# Fitting a nanobody to the ribonuclease VapC

How does a binder grip a surface that mixes greasy side chains with exposed backbone? The site considered here, on the bacterial ribonuclease VapC, is made of loops and short stretches of helix. Its leucines and isoleucine offer nonpolar surface to cover, while its histidines, glutamine and peptide groups need hydrogen-bond partners if water is displaced.

Target sequence: MSIRYLVDTNILSEPTRPEPDPKVMQRLKHERHQIATASVVWHELLFGCQRLPLSRRRSQIEAYFQNLLQSGLLVLPYTQPAAEWHATERVRLTAMGQTPAFADGMIAATAFQHELVLVTRNVDDFTGFSGLQIENWFE

Starting nanobody (VHH): QVQLQESGGGLVQPGGSLRLSCAASGFTSSIIMMRWYRQAPGEEREFVAFIRSEDGTSNYADSVKGRFTISRDNGKNTLYLQMNSLKPEDTAVYFCVAITSRLRSSWGQGTQVTVSS

Here is the predicted structure of the unmutated complex.
Amino acid sequence: MSIRYLVDTNILSEPTRPEPDPKVMQRLKHERHQIATASVVWHELLFGCQRLPLSRRRSQIEAYFQNLLQSGLLVLPYTQPAAEWHATERVRLTAMGQTPAFADGMIAATAFQHELVLVTRNVDDFTGFSGLQIENWFE
Amino acid sequence: QVQLQESGGGLVQPGGSLRLSCAASGFTSSIIMMRWYRQAPGEEREFVAFIRSEDGTSNYADSVKGRFTISRDNGKNTLYLQMNSLKPEDTAVYFCVAITSRLRSSWGQGTQVTVSS
């Protein structure tokens, strides 16, 4: 099966929540071999975990991240082609008064470069980018 | 276009061993991950194992863990699956899959493994 989905931080972090959404959990399991993420998403996951105080909870989240890597999750780099598209889109959106967060632009550019469906809870953060296919697995 | 050729399948008794090979050729983008899948008659295709090209990280489906070993040669053009302690439920067509840096997947034609007493 080909890689189809680029999942953002809120999707990958969902299993670490106290009451994970069952639809998201089912999709993550079912599509697990078709999923990639962006390096900036991996950064955000690690940052969010490492700012927690040491605890059993933090250790459980760290174990989950190890299981993600061991399950074959592809973490895609921010490349020169992605940066070129991102810069052009950022100029266009800034001219419209709609400058996106830089991290969101990196995520969008990675999804666009590889023709992946961007999976996010925050669809509105990404609708300004040209040519993205977007899904919300919470819906 | 990546071309994949599996070999090494056959008929084996329970408890026996087989070694599958998958030779890759024709690729113009680097291969970043290789996987084994299997499909029994009337069943959906099932993940078996993966190996990541960059660091050799590998893992297995729970049903084969401890019995199967994925590896590849130093030239990185041939993928192997060593299957030990085979069981009748391992009977399936086994497929090799390569994923390139452009995230394109290529599939082999498959090799039959039959475990029968």

Residues are numbered sequentially along each chain, without an antibody numbering scheme. All structures and binding effects described here are computed, and none is measured. Each variant is made from the running best, initially the starting nanobody, and compared with it.

## 1. M33I

The binder's Met33, in CDR1, rests against the target's Gly72 and Leu74. Incorporating M33I is predicted to reduce affinity, so the starting design stays.

The variant has no reliable pose from which to read contacts. Both side chains are nonpolar, which suggests a problem of shape: flexible methionine may lie along this loop more easily than isoleucine, which branches next to the backbone.

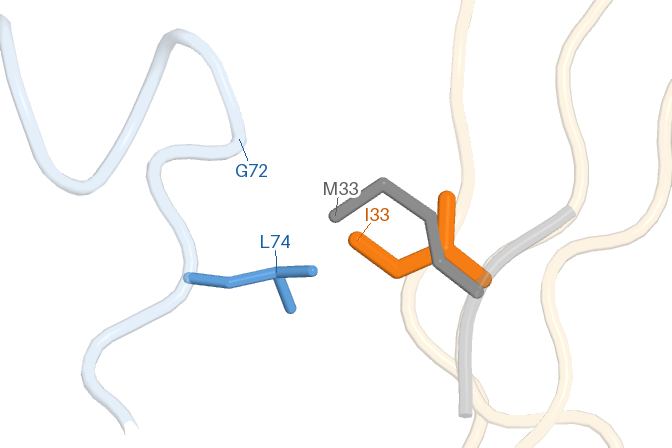
M33I beside the target's Gly72 and Leu74, with the old side chain gray, the new one orange and target residues blue. These views use one predicted model apiece and draw its polar contacts as dashes; the discussion ignores those that don't recur across predictions.

## 2. R52N

In CDR2, Arg52 hydrogen-bonds to the backbone of the target's Leu69 and Leu73. The predicted binding outlook for R52N is likely negative, and the substitution is dropped.

The modelled placement becomes uncertain. Asparagine can also donate hydrogen bonds, but it is much shorter and may not reach the same backbone groups.

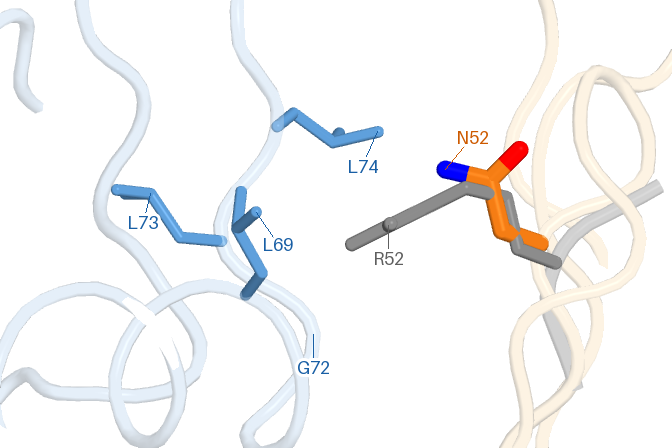
R52N with the target's Leu69, Gly72, Leu73 and Leu74.

## 3. R52Y

Tyrosine now replaces the same arginine, the partner of the target's Leu69 and Leu73 backbone. Under R52Y, the interface is expected to become weaker, and Arg52 stays.

Again no dependable arrangement emerges. Tyrosine has more reach than asparagine, but a hydroxyl on a rigid ring is probably a poor substitute for a guanidinium group, which donates hydrogen bonds in several directions.

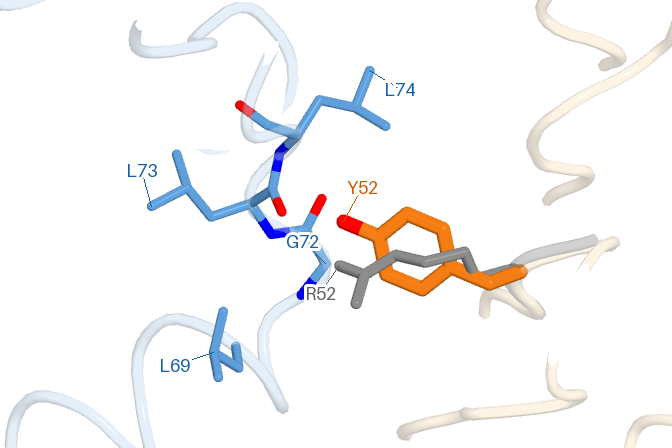
R52Y laid onto the earlier design's pose, near the target's Leu69, Gly72, Leu73 and Leu74.

## 4. S58D

Ser58, also in CDR2, has no consistent contact with the target. What S58D does, in the prediction, is leave binding about as it was, so it is not adopted.

Asp58 likewise stays clear of the target, and its charge presumably remains in water. Elsewhere, the binder's Leu103 loses contact with the target's Leu116, at no evident cost.

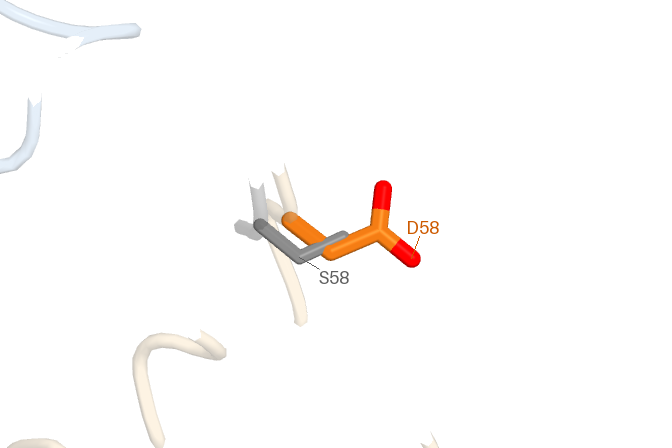
S58D, with no target residue close enough to be drawn.

## 5. N59Q

The next CDR2 residue, Asn59, packs against the target's Gln70 and hydrogen-bonds to its backbone. The N59Q variant, set against the running best, is a weaker predicted binder and is set aside.

Its position on the target is poorly defined. Glutamine keeps the amide but adds a methylene, which may carry that amide past its partner.

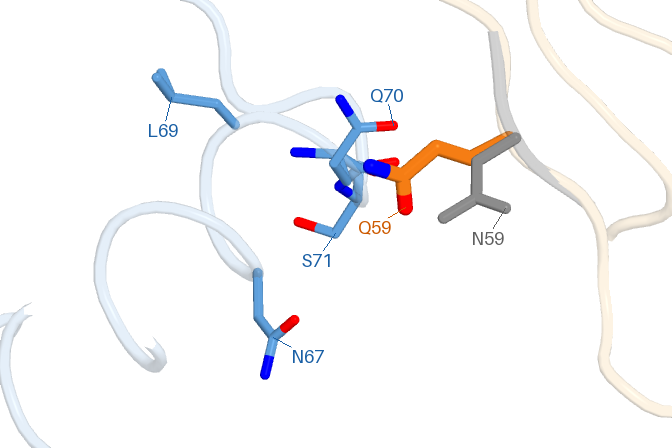
N59Q laid onto the earlier design's pose, near the target's Asn67, Leu69, Gln70 and Ser71.

## 6. S101E

Ser101, in CDR3, only grazes the target's His114. On the matter of S101E, predicted binding is essentially unaffected, and serine stays.

Glu101 touches the histidine just as lightly. The position seems too peripheral for the added carboxylate to find a useful partner.

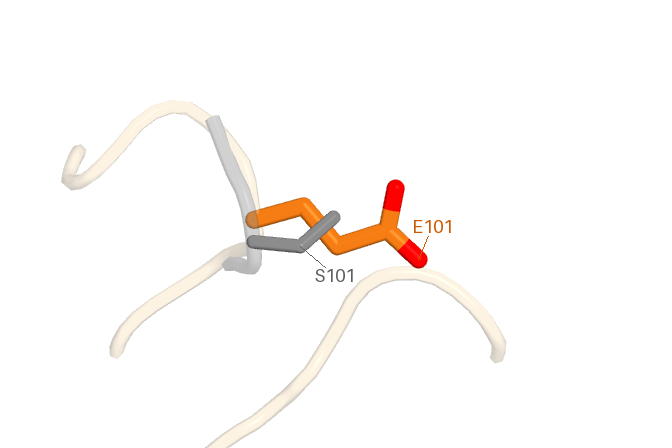
S101E, with no target residue near enough to appear.

## 7. L103F

Leu103 of CDR3 sits against the target's Ile3, Leu76, His114 and Leu116. Incorporating L103F is expected to lower affinity, and the running best is unchanged.

The prediction does not settle on a pose. Although this patch is largely nonpolar, it may lack room for a broad, rigid ring.

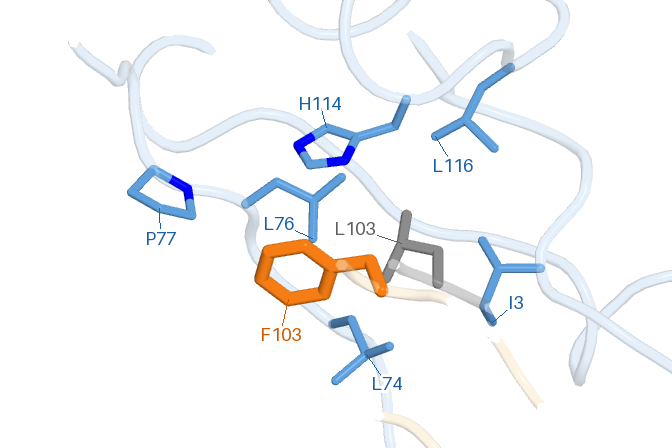
L103F among the target's Ile3, Leu74, Leu76, Pro77, His114 and Leu116.

## 8. R35V

The binder's Arg35, in CDR1, lies against the target's His33 and hydrogen-bonds to its backbone. For R35V, the computed outlook is likely negative, so arginine remains.

The complex cannot be modelled with confidence. Valine is short and has no side-chain donor, so it probably replaces neither the packing nor the hydrogen bond.

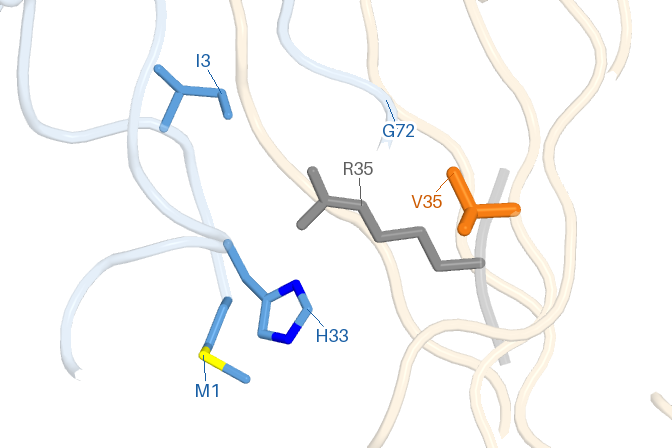
R35V with the target's Met1, Ile3, His33 and Gly72.

## 9. M33Q/R52N

Both positions face one stretch of the target: the binder's Met33 covers Gly72 and Leu74, while its Arg52 bonds to the Leu69 and Leu73 backbone. Under M33Q/R52N, the modelled interface becomes weaker, and neither substitution is kept.

No trustworthy pose results. R52N is already unfavorable alone and could account for the loss, so the effect of the polar Gln33 remains unknown.

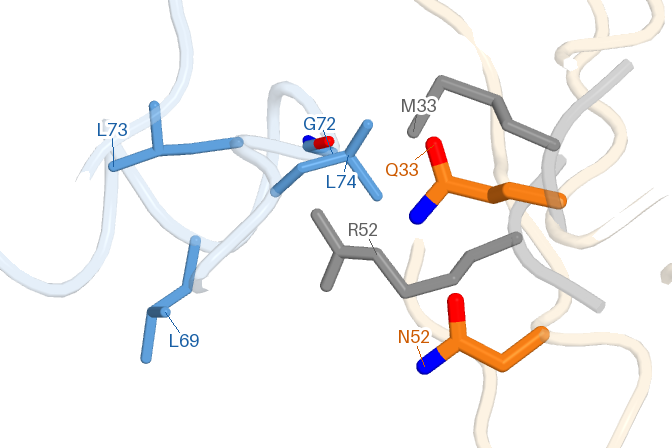
M33Q/R52N with the target's Leu69, Gly72, Leu73 and Leu74.

## 10. S105R

Ser105, in CDR3, hydrogen-bonds to the backbone of the target's Met1. What S105R is predicted to do is reduce binding, and it is not carried forward.

The variant's placement is unclear. A long, charged side chain may be hard to accommodate where a small hydroxyl approaches the target's N-terminus so closely.

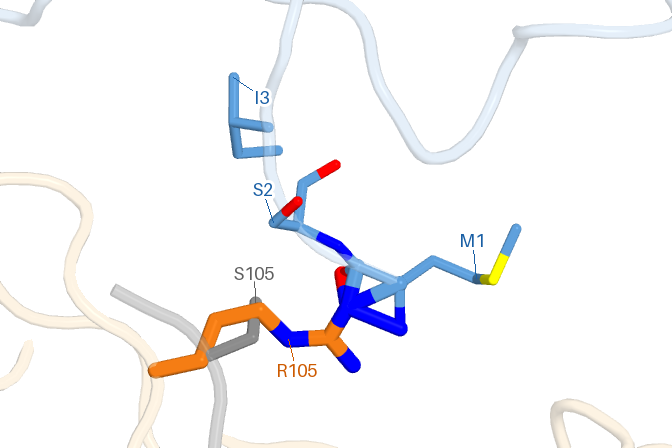
S105R beside the target's Met1, Ser2 and Ile3.

## 11. L103T

Threonine replaces the leucine that contacts the target's Ile3, Leu76, His114 and Leu116. The L103T variant is a stronger predicted binder than the running best, and takes its place.

Thr103 still packs against Leu76 and His114, and adds a hydrogen bond to that histidine. Elsewhere, the binder's Thr57 meets the target's Gln70, and the binder's Arg104 forms a salt bridge with the target's Glu115. The smaller residue may let the nanobody settle differently, with these new contacts outweighing the lost nonpolar ones.

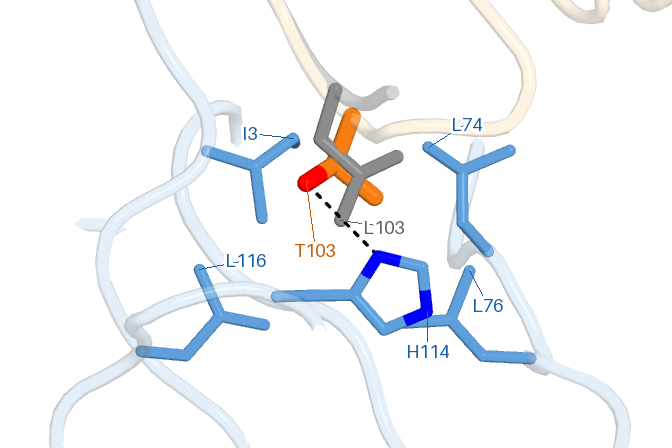
L103T among the target's Ile3, Leu74, Leu76, His114 and Leu116.

## 12. F50L

Phe50, in CDR2, spreads across the target's Gln70, Ser71 and Gly72. On the matter of F50L, predicted binding suffers, and the L103T design remains the running best.

Leu50 retains only the contact with Gly72. In this background, the smaller side chain seems to give up coverage without gaining anything in return.

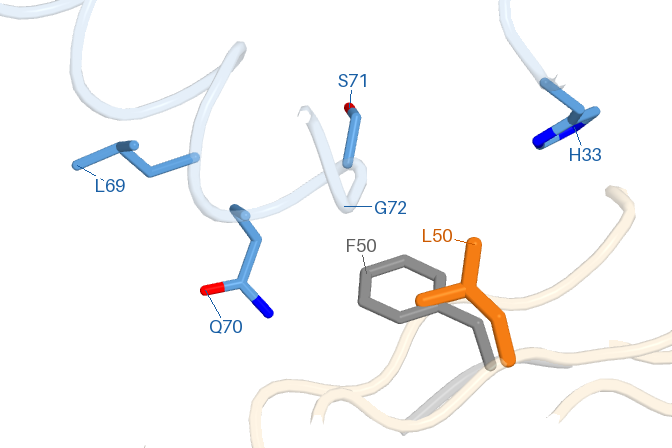
F50L with the target's His33, Leu69, Gln70, Ser71 and Gly72.

## 13. T57V

Thr57, in CDR2, now leans on the target's Gln70. Incorporating T57V is predicted to boost affinity, and the design carrying T57V/L103T becomes the running best.

Val57 touches the same residue, so the contacts alone do not explain the gain. Valine has nearly threonine's shape, with a methyl in place of the hydroxyl. Plausibly it is cheaper to bury, since that hydroxyl has no hydrogen bond to the target to repay the loss of water.

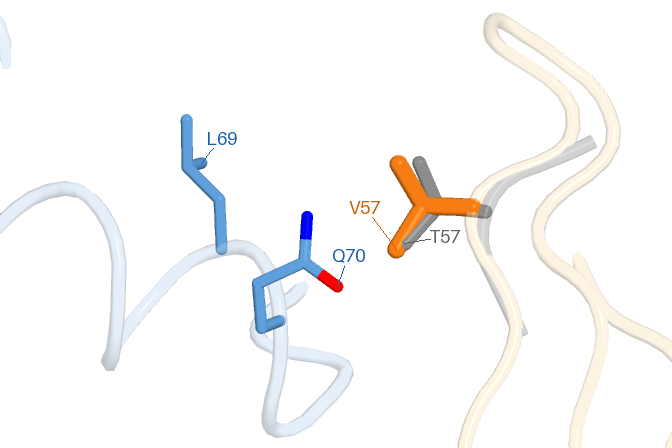
T57V beside the target's Leu69 and Gln70.

## 14. V57I/S101T

Val57 packs against the target's Gln70, and Ser101 brushes the target's His114. The modelled outlook for V57I/S101T is strongly negative, and both substitutions are discarded.

Each adds just a methyl group, yet no reliable pose remains. Isoleucine might crowd the closer contact at position 57, or threonine's branching might disturb CDR3. The earlier tolerance of glutamate at 101 does not settle which.

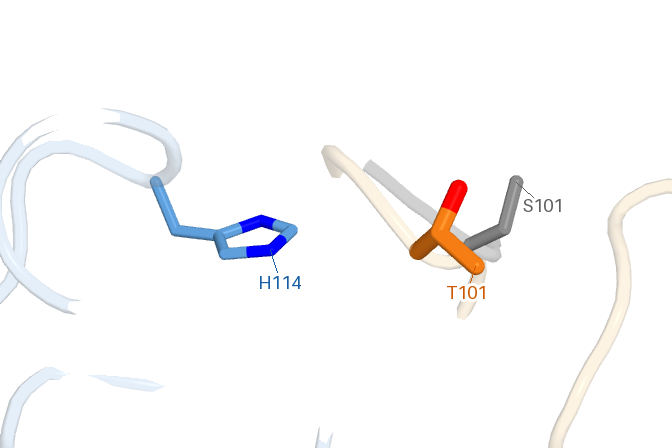
S101T, one of the paired substitutions, laid onto the earlier design's pose near the target's His114.

## 15. R52I

In the running best, Arg52 bonds to the backbone of the target's Leu69 and Leu73 and also packs against Leu74. Under R52I, the interface is predicted to become far weaker, so arginine is retained.

The binder has no well-defined position. Isoleucine might suit a neighboring leucine, but its side chain cannot hydrogen-bond. Together with the asparagine and tyrosine variants, this suggests that the site needs both arginine's reach and its donors.

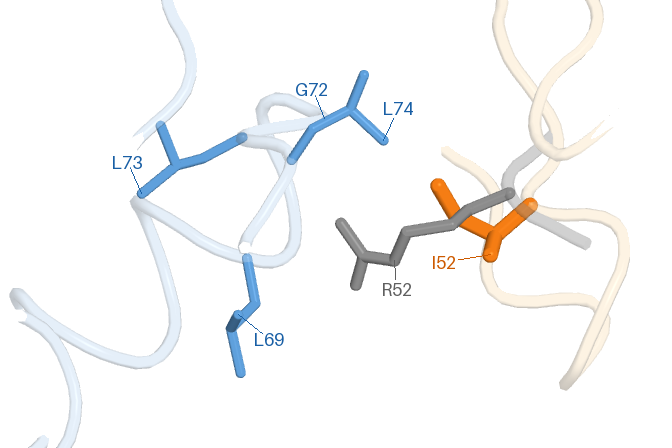
R52I with the target's Leu69, Gly72, Leu73 and Leu74.

## 16. R35I/S105P

Here the binder's Arg35 bonds to the backbone of the target's His33, and Ser105 rests against the target's Ser2. What R35I/S105P does, by computation, is reduce binding sharply, and the running best stands.

The resulting pose is too uncertain to interpret. Isoleucine, like valine earlier, removes the donor at position 35, while proline restricts the CDR3 backbone. Either or both could be responsible.

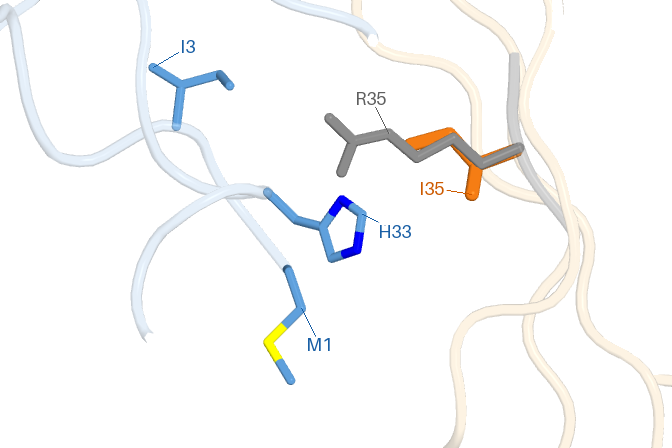
R35I, one of the paired substitutions, laid onto the earlier design's pose near the target's Met1, Ile3 and His33.

## 17. F50L/T103L

Phe50 covers the target's Gln70, Ser71 and Gly72. Thr103, in the running best, packs against the target's Ile3, Leu76 and His114 and hydrogen-bonds to the histidine. The F50L/T103L variant is a stronger predicted binder, and both substitutions are kept.

Leu50 only skims the target's His33, Ser71 and Gly72. Leu103 gives up the hydrogen bond but regains Leu116. The binder's Asn59 now packs against the target's Ser71, while the salt bridge from its Arg104 to Glu115 disappears.

Earlier, F50L alone was unfavorable and threonine outdid leucine at 103, but both comparisons lacked Val57. The positions appear to be coupled, perhaps through a small shift in how the nanobody sits, and neither substitution can be credited alone.

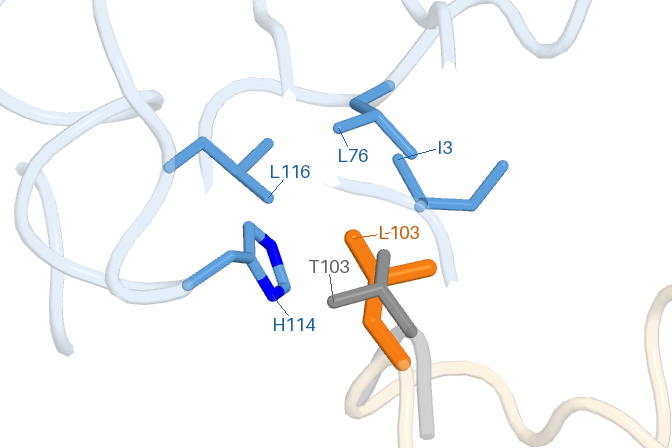
T103L, one of the paired substitutions, among the target's Ile3, Leu76, His114 and Leu116.

## The resulting design

The overall best is the design from variant 17. With leucine restored at 103, it differs from the start only by F50L/T57V. It is predicted to bind far better than the starting nanobody, although confidence in its modelled interface is moderate.

Final sequence: QVQLQESGGGLVQPGGSLRLSCAASGFTSSIIMMRWYRQAPGEEREFVALIRSEDGVSNYADSVKGRFTISRDNGKNTLYLQMNSLKPEDTAVYFCVAITSRLRSSWGQGTQVTVSS

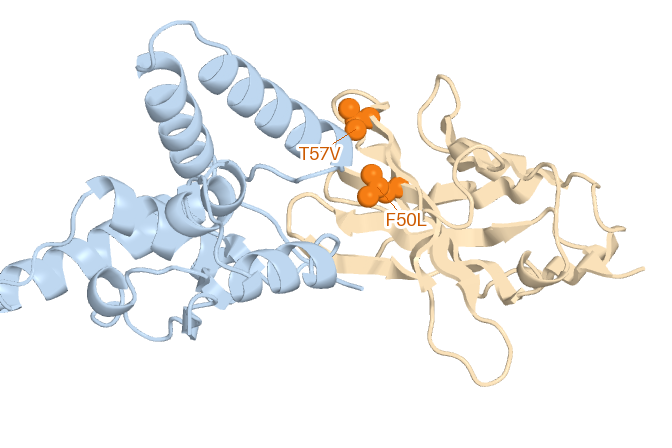
The whole final complex, with the target pale blue, the binder pale orange and the side chains that differ from the start shown as orange spheres.

## What this target wants from a binder

The predictions favor side chains that hydrogen-bond to the target's backbone at the right distance. In the final model, the binder's Arg52 reaches the target's Leu69 and Leu73, Arg35 reaches Met1 and His33, and Asn59 reaches Gln70. Every replacement tried at these positions lowers predicted binding. The framework's Tyr37 also bonds to the target's Met1 backbone, though it is never varied.

Around these bonds, the models favor nonpolar packing of modest size. The binder's Ile32 and Met33 cover the target's Leu74, Phe47 meets His33, Val57 meets Gln70, and Leu103 occupies the patch formed by Ile3, Leu76, His114 and Leu116. Positions 50 and 103 are best chosen together: with Val57 present, the leucine pair is preferred to Phe50 with Thr103.

The predictions argue against isoleucine at 33, phenylalanine at 103, arginine at 105, and the combinations V57I/S101T and R35I/S105P. Acidic residues at the peripheral positions 58 and 101 are tolerated but bring no predicted gain.